# Nanobody mutations at an interface with RuvC

The target was the Holliday junction nuclease RuvC.

Target sequence: MGKYLYGLDLSLSCTGVTIYDLEEKEFVYIGSLNTEKVKKKKDLYHNALKLKDIHDWLKGLKEKFPPQIVTIERGFSRFNTATQTIYRVHGIANLLFHDVNQIYYPPKTVKEAIYKGDATKAQVQKIIRNNFVYIEFENEDESDSFAVALTYLIKNDLIKFEKPIVEKKKRKTKETKKGKAKLEDF

Starting nanobody, numbered sequentially like the target: QVQLVESGGGMVQPGGSLRLSCAASGFFFDLTRMSWVRRAPGKGPEWVSTISGDSGFTSYADSVKGRFTISRDNAKNTLYLQMNSLKPEDTALYYCARGAQGPLSGGGGHWGQGTQVTVSS

Computed backbone of the complex, before any changes:
């Protein structure tokens, strides 16, 4: 029985993971694994060595932080090698977490939970930063994984989160002040 | 259970130095990103610095960059903050923290009692 929420940003070159303690209600791990340091070995498929490192890393995390739920960002369906490679990493994660509820979020869903469906990464990161005393990411894979985990928390009312409204011109708001701020106020 | 105990604060003159320590227990310290956060009298919390579990990533607030150094000793489960060239505006209660902490997060997070740093002429 696990008590942790995982947010996964899966890719072969750099996978991001964010872990939230659902009982203590705090983020306990934010990190990424960069596979560029994986050494080539004669007669071995190099991508398999990278996949093995990702698997071993995720397995180690699973042992220390037993998940209750794993959230994963769904990649785009595109005809290219990068998309195919990303979904091999998904296969590793799906198998490892086979005994845990796995929820997929499209990128649009993640952005909409935080701001709006066509938000830029910069806008998403700005809104996240304004909701925390501190949040510091080493790279985009960490921030992407954080956004995935955060989406689950927001959608299930497990975290207090303020997002800016999408402004429409000529709209007069009668004194409704729900504490909502515009993007520029962030 | 998670425990964070800060120490090493005190009174110093402007330009002085202090080294803060944070003893951690109850969690996998060597995997955990750690931060220093401070709260000046009558003000909200202010982020100071962050270090990754393996010390490979560090980051600092602009106000302390070049003067403060974050470090950790994973064998001793201890986080450090070396503070040099201290200014009166560094006067605050200093806390160590794990993960991400925020006033709007809706979670409590685990804070120690803090250690007071007072810089006065």
């Amino acid at each position: 029985m696990g008590k942790y929420l995982y947010g996964l940003d899966l890719s072969l070159s750099c996978t991001g993971v964010t872990i939230y303690d659902l009982e203590e209600k705090e983020f306990v791990y934010i990190g990424s694994l960069n596979t560029e340091k994986v050494k080539k070995k004669k007669d071995l498929y190099h991508n398999a060595l990278k996949l093995k490192d990702i698997h071993d890393w995720l397995k180690g995390l699973k042992e220390k932080f037993p998940p209750q739920i794993v959230t994963i960002e769904r990649g785009f369906s595109r005809f290219n090698t990068a998309t195919q490679t990303i979904y091999r990493v998904h296969g590793i994660a799906n198998l490892l977490f086979h005994d845990v509820n796995q929820i997929y979020y499209p990128p649009k869903t993640v952005k909409e939970a935080i701001y709006k469906g066509d938000a830029t990464k910069a806008q998403v990161q700005k809104i996240i930063r304004n909701n925390f005393v501190y949040i510091e990411f080493e790279n985009e894979d960490e921030s992407d994984s954080f956004a995935v985990a955060l989406t689950y928390l927001i959608k299930n009312d497990l975290i207090k989160f303020e997002k800016p409204i999408v402004e429409k011109k000529k709209r007069k708001t009668k004194e409704t002040k729900k504490g909502k701020a515009k993007l520029e106020d962030f | 259970q998670v425990q964070l105990v800060e120490s090493g604060g005190g009174m110093v003159q402007p330009g002085g130095s202090l080294r803060l320590s944070c003893a951690a227990s109850g969690f996998f310290f060597d995997l955990t990103r750690m931060s220093w956060v401070r709260r000046a009298p009558g003000k909200g919390p202010e982020w100071v610095s962050t270090i990754s579990g393996d010390s490979g990533f560090t980051s600092y607030a602009d106000s302390v960059k070049g003067r403060f150094t974050i470090s950790r000793d994973n064998a001793k489960n201890t986080l450090y903050l070396q503070m040099n060239s201290l200014k009166p505006e560094d006067t605050a209660l200093y806390y160590c923290a794990r993960g991400a902490q925020g006033p709007l997060s809706g979670g409590g997070g685990h804070w120690g009692q803090g250690t007071q740093v007072t810089v006065s002429s």

Every structure and every change in binding described here came from prediction, and none from measurement.

## Step 1: F57W

F57W, in the binder's CDR2, ranked better than the starting design. Tryptophan lay against target E136, F137 and E138, as phenylalanine had, and its larger ring may have covered that loop more fully. Elsewhere, binder R33 gained packing against target I30 and a hydrogen bond to its backbone. This design became the incumbent.

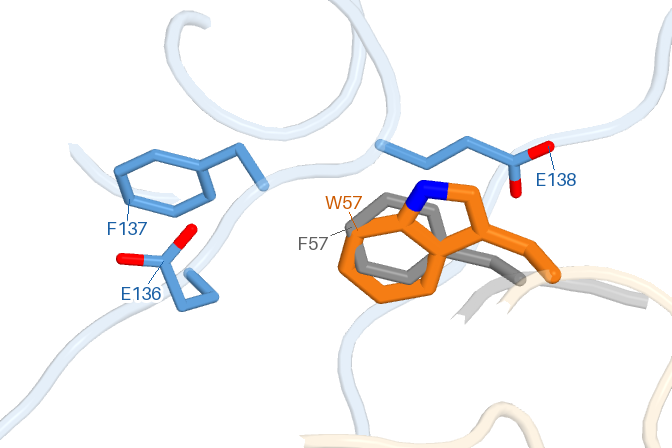
F57W beside target E136, F137 and E138, with the old side chain in gray, the new one in orange and target residues in blue. Dashes in these pictures mark polar contacts in a single prediction; a bond that most other predictions lack is treated as absent in the text.

## Step 2: W57K+R98M

W57K+R98M, spanning CDR2 and CDR3, scored far below the incumbent. Binder W57 had covered target E136 to E138, while R98 had formed a salt bridge with target E26 and a backbone hydrogen bond to Y134. The mutant could not be placed reliably on the target. Losing the ring, the salt bridge or both may have been responsible.

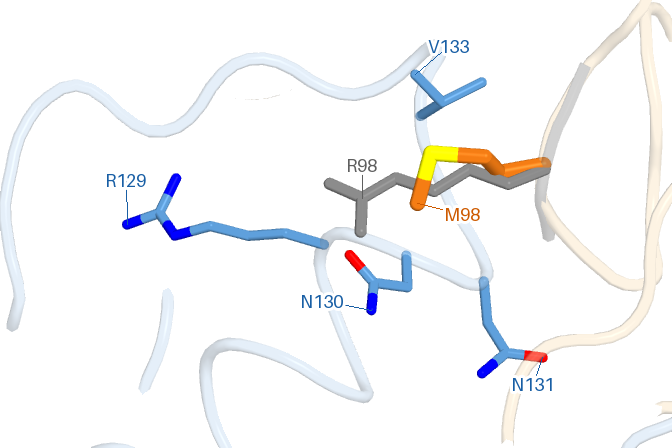
R98M with target R129, N130, N131 and V133, the old binder superimposed on the new pose.

## Step 3: Q101M

The CDR3 mutation Q101M ranked worse. Glutamine had rested against target Y134 and formed backbone-to-backbone hydrogen bonds with V133 and Y134. Methionine kept the packing but lost those bonds, which suggested that this side chain influenced how the loop's main chain met the target.

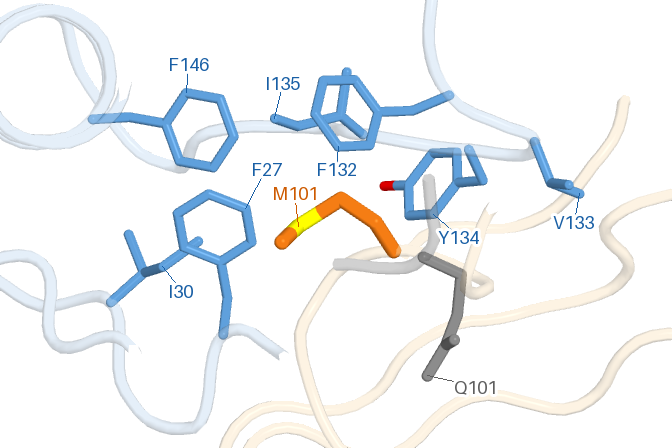
Q101M among target F27, I30, F132, V133, Y134, I135 and F146.

## Step 4: F28Q+R33S

Combining F28Q+R33S in CDR1 gave a design that ranked far worse. Binder F28 had leaned on target K64 and F65. Binder R33 had made a salt bridge with target E142 and hydrogen bonds to the backbones of I30 and E136. With the ring and the charge both gone, no dependable binding geometry emerged, and their separate costs remained unknown.

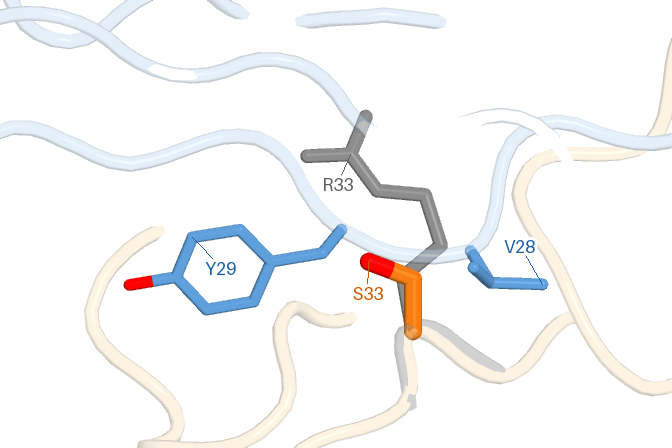
R33S near target V28 and Y29, with the old binder overlaid on the new pose.

## Step 5: R98L

R98L, in CDR3, fell far below the incumbent. Leucine had no charge with which to replace the salt bridge to target E26, and the binder's placement became uncertain. Since this mutation sufficed alone, the arginine probably helped anchor CDR3 at that acidic residue.

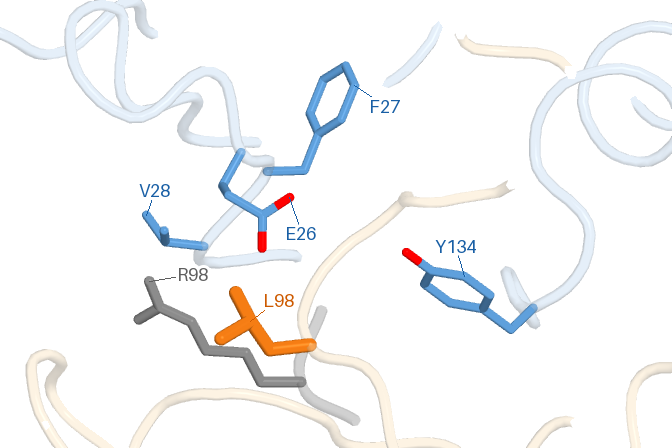
R98L beside target E26, F27, V28 and Y134.

## Step 6: Q101F

With Q101F in CDR3, the design ranked far worse. Phenylalanine packed against target V133 instead of Y134, and kept the main-chain hydrogen bond with Y134 but not with V133. Binder S35 and V37 also lost contact with target Y134, as did binder W57 with target F137. Accommodating the rigid ring may have disturbed the wider interface.

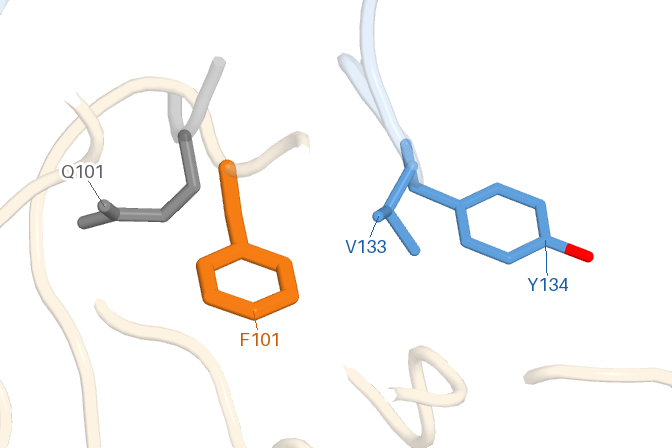
Q101F with target V133 and Y134.

## Step 7: G102P

G102P, at the next CDR3 position, scored below the incumbent. Glycine had only grazed target N131, F132 and V133, and proline made similarly faint contact with F132 and V133. However, binder R98 and Q101 lost their backbone hydrogen bonds to target Y134. Proline's restricted backbone may have excluded a loop shape that glycine allowed.

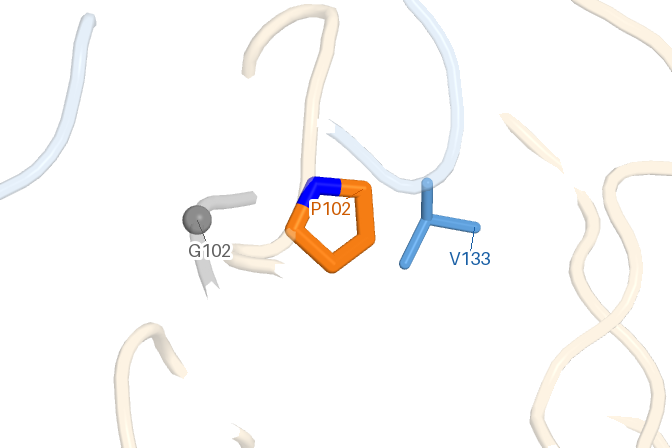
G102P near target V133, with the old binder aligned to the new pose.

## Step 8: Q101I

Q101I ranked worse than the incumbent. Isoleucine preserved this CDR3 position's backbone bonds with target V133 and Y134 and packed against both. New main-chain hydrogen bonds also joined binder G102 to target V133 and binder L104 to target N131. These contacts did not explain the decline.

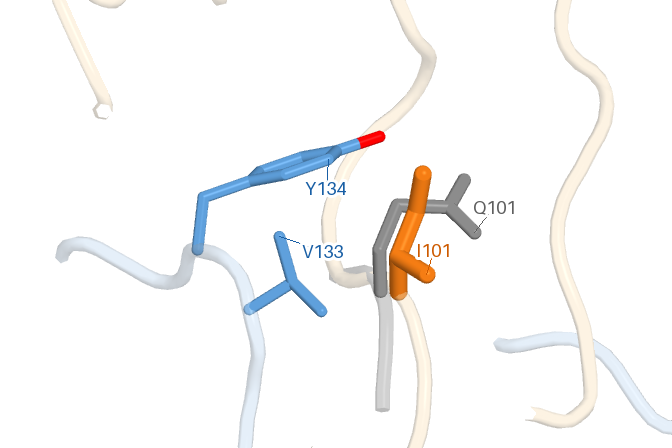
Q101I beside target V133 and Y134.

## Step 9: R33Y

The CDR1 mutation R33Y scored far below the incumbent. Tyrosine lay along target V28, Y29 and I30 and hydrogen-bonded to that strand's backbone, but arginine's links to target E136 and E142 disappeared. The binder shifted, separating its F28 from target F65 and its S35 and V37 from target Y134. Although binder W57 and S59 found new contacts, R98 came near the similarly charged target K3.

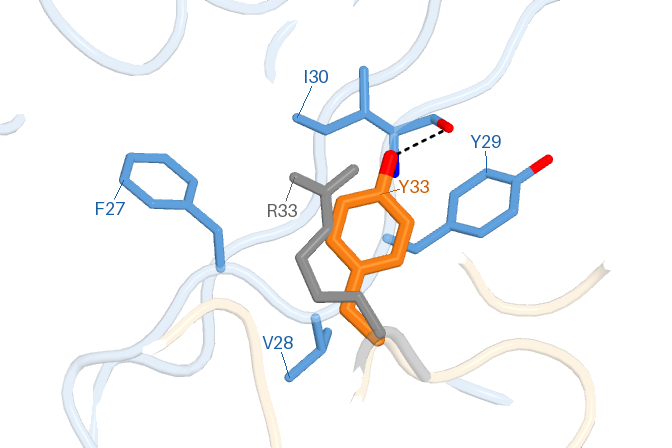
R33Y with target F27, V28, Y29 and I30, the old binder superimposed on the new pose.

## Step 10: R33N

R33N also ranked far worse. Asparagine hydrogen-bonded to the backbones of target F27 and V28 and made no link to E136 or E142. The binder moved again, gaining contact between its W47 and target V133 but losing the same packing at target F65 and Y134. Together, the tyrosine and asparagine variants suggested that arginine's reach and charge held the binder in register.

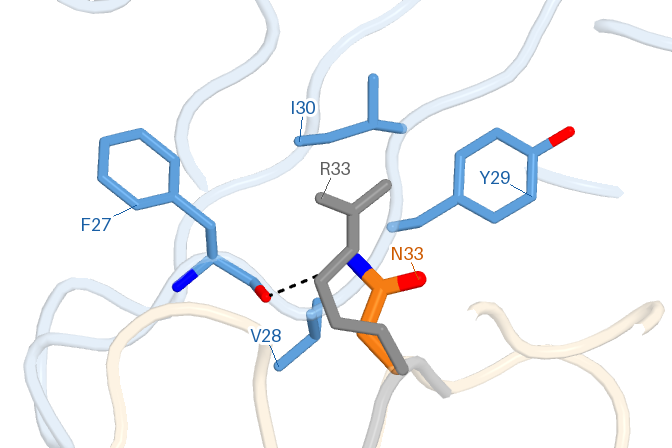
R33N with target F27, V28, Y29 and I30, the old binder overlaid on the new pose.

## Step 11: P103R

P103R, in CDR3, scored above the incumbent. Proline had merely brushed target N131, F132 and V133. Arginine packed against N131 and F132, hydrogen-bonded to the backbones of N130 and F132, and paired its own backbone with that of N131.

Unlike proline, arginine offered hydrogen-bond donors on both its side chain and its main chain, which plausibly suited this stretch of target backbone. Binder Q101 lost its backbone bond with target Y134, apparently an affordable exchange. The incumbent now carried F57W+P103R.

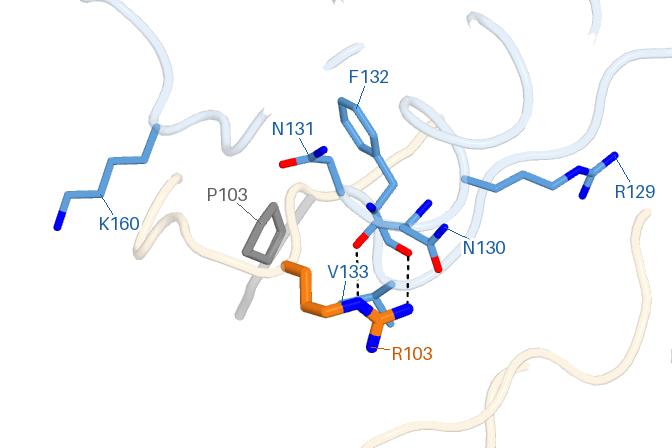
P103R among target R129, N130, N131, F132, V133 and K160.

## Step 12: A100V+G108R

The CDR3 pair A100V+G108R ranked far worse than the new incumbent. Binder A100 had nestled among target F27, F132, I135 and F146, and valine lost the contact with F146. Binder G108 had skimmed target E24, K25 and E26, yet arginine found no lasting partner despite the nearby acids. Binder H110 gained packing against target E26. This step alone could not assign the decline to either mutation.

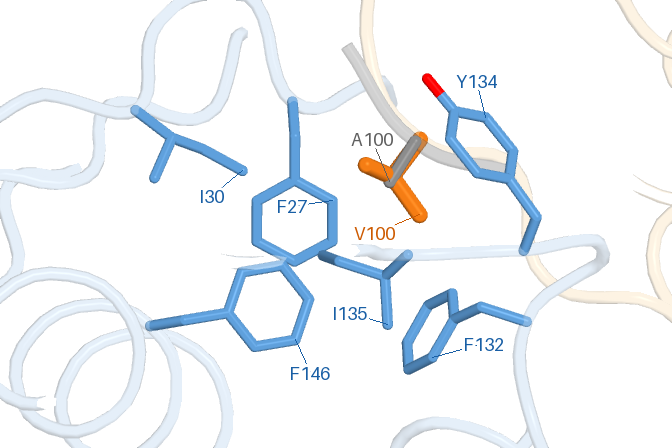
A100V, from A100V+G108R, among target F27, I30, F132, Y134, I135 and F146.

## Step 13: A100V

On its own, A100V ranked worse. Valine reached the same hydrophobic target residues as alanine. Binder Q101 gained packing against target V133, while binder L104 lost contact with target E162. The pocket may have been well filled by a methyl group already, so that a branched side chain forced the loop to adjust. The steeper fall in the preceding step suggested an added cost from G108R, at least alongside valine.

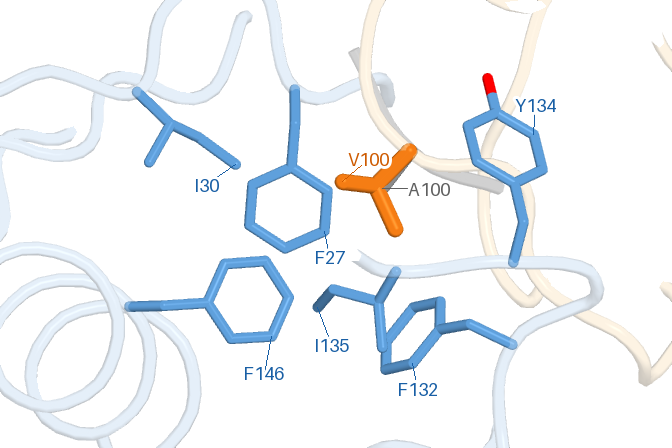
A100V among target F27, I30, F132, Y134, I135 and F146.

## Step 14: W57I

W57I, in CDR2, scored far below the incumbent. Tryptophan had spanned target E136, F137 and E138, whereas the isoleucine variant had no trustworthy placement. Hydrophobicity alone therefore seemed insufficient, and the flat aromatic face shared by phenylalanine and tryptophan probably fitted this loop better.

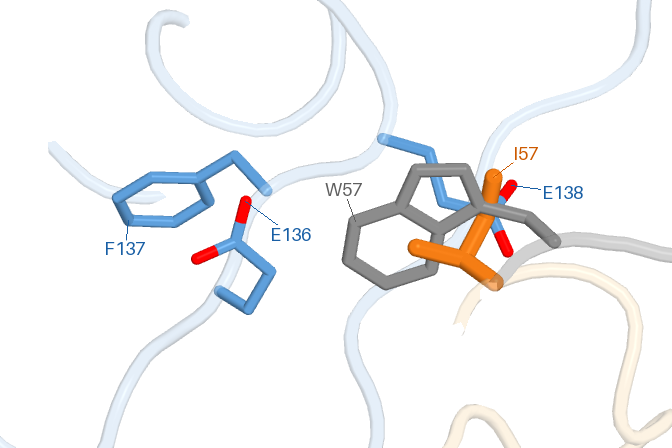
W57I beside target E136, F137 and E138.

## Step 15: S52N+G99V

S52N+G99V, in CDR2 and CDR3 respectively, ranked better. Binder position 52 went from no persistent contact to a glancing one with target E138. At binder position 99, glycine had lightly touched target F27 and Y134, whereas valine lay against F27, V28, Y29 and I30. Binder R33 lost its hydrogen bond to the target I30 backbone.

Added nonpolar packing along the target strand was a plausible source of the gain, although neither mutation was tried alone. Both passed into the incumbent.

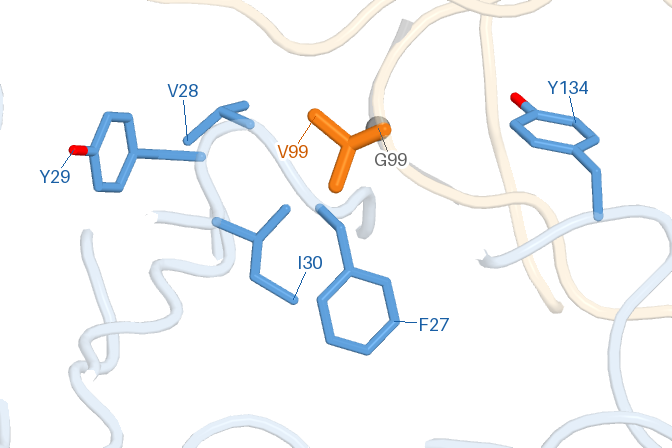
G99V with target F27, V28, Y29, I30 and Y134.

## Step 16: Q101I+H110K

Q101I+H110K, both in CDR3, scored about level with the incumbent. Isoleucine retained the backbone bond with target V133 and the packing against Y134. Lysine exchanged histidine's hydrogen bond to target E26 for a salt bridge with E24. Binder G106 and G109 gained main-chain bonds with target K160 and K25, respectively, while binder A100 lost contact with target F27 and binder W111 with target Y134. Gains and losses may have cancelled, and the pair was not carried forward.

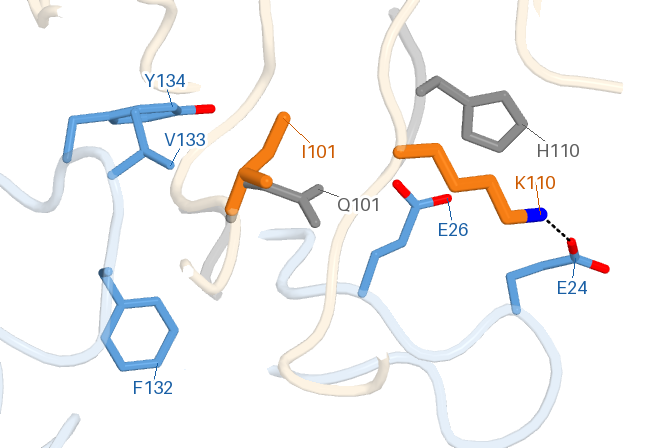
Q101I+H110K with target E24, E26, F132, V133 and Y134.

## Step 17: F28D+A100V

F28D+A100V, in CDR1 and CDR3, ranked far worse. Aspartate formed a salt bridge with target K64 but gave up phenylalanine's contact with F65. Valine kept the pocket contacts and added a backbone hydrogen bond to target Y134, while binder V99 lost contact with target Y29. The new charge pair may have been a poor substitute for aromatic packing, but A100V had lowered the rank of an earlier incumbent, so the fall could not be assigned to F28D alone.

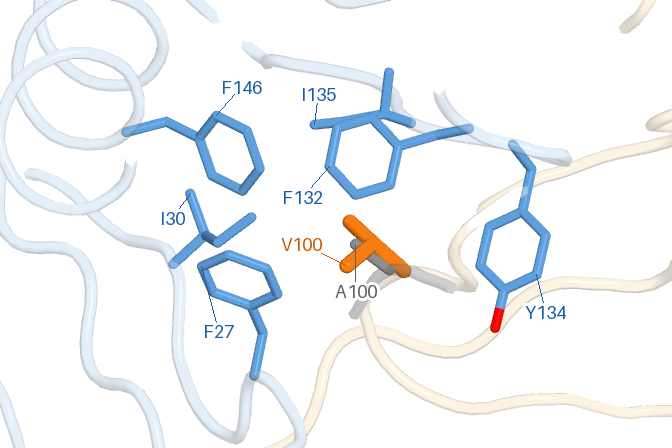
A100V, from F28D+A100V, among target F27, I30, F132, Y134, I135 and F146.

## The final design: S52N+F57W+G99V+P103R

The best design overall was the incumbent from step 15. It ranked far better than the starting nanobody, and its interface was predicted with confidence.

Final sequence: QVQLVESGGGMVQPGGSLRLSCAASGFFFDLTRMSWVRRAPGKGPEWVSTINGDSGWTSYADSVKGRFTISRDNAKNTLYLQMNSLKPEDTALYYCARVAQGRLSGGGGHWGQGTQVTVSS

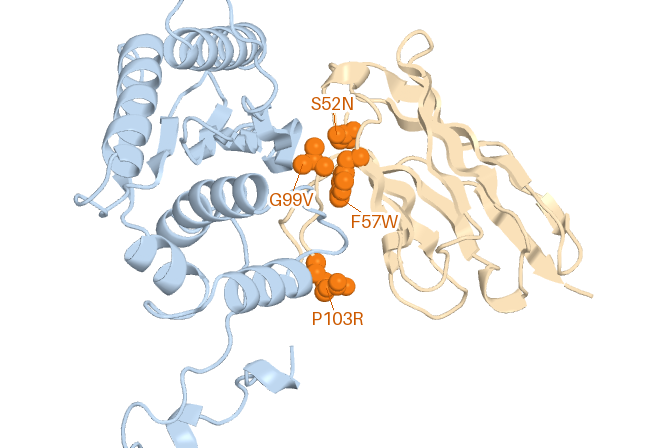
The whole final complex, with the target in pale blue, the binder in pale orange and the side chains that differ from the start as orange spheres.

## What the predictions favored

The modelled interface centered on the target loop from F132 to E138 and the strand from E26 to I30. Binder S35, V37, W47, A97, Q101 and W111 gathered around target Y134, so framework residues shared the interface with the CDRs. The predictions favored arginine at binder positions 33 and 98, paired with target E142 and E26, respectively. Every design that replaced either ranked far worse.

They also favored a broad aromatic side chain at binder position 57, with tryptophan the best tried, and arginine at 103 to engage the target backbone from N130 to F132. Valine at binder position 99, introduced together with N52, suited the target strand, while the hydrophobic pocket around binder position 100 preferred alanine to valine. Keeping binder F28 against target K64 and F65 was supported only by paired mutations.

The changes to avoid in the binder were isoleucine at 57, proline in place of G102 and hydrophobic replacements for Q101, which ranked worse alone and only drew level in Q101I+H110K. Extra contacts did not guarantee stronger predicted binding. The favored designs enlarged an existing aromatic contact or built out lightly engaged positions while preserving the salt bridges and the packing around target Y134.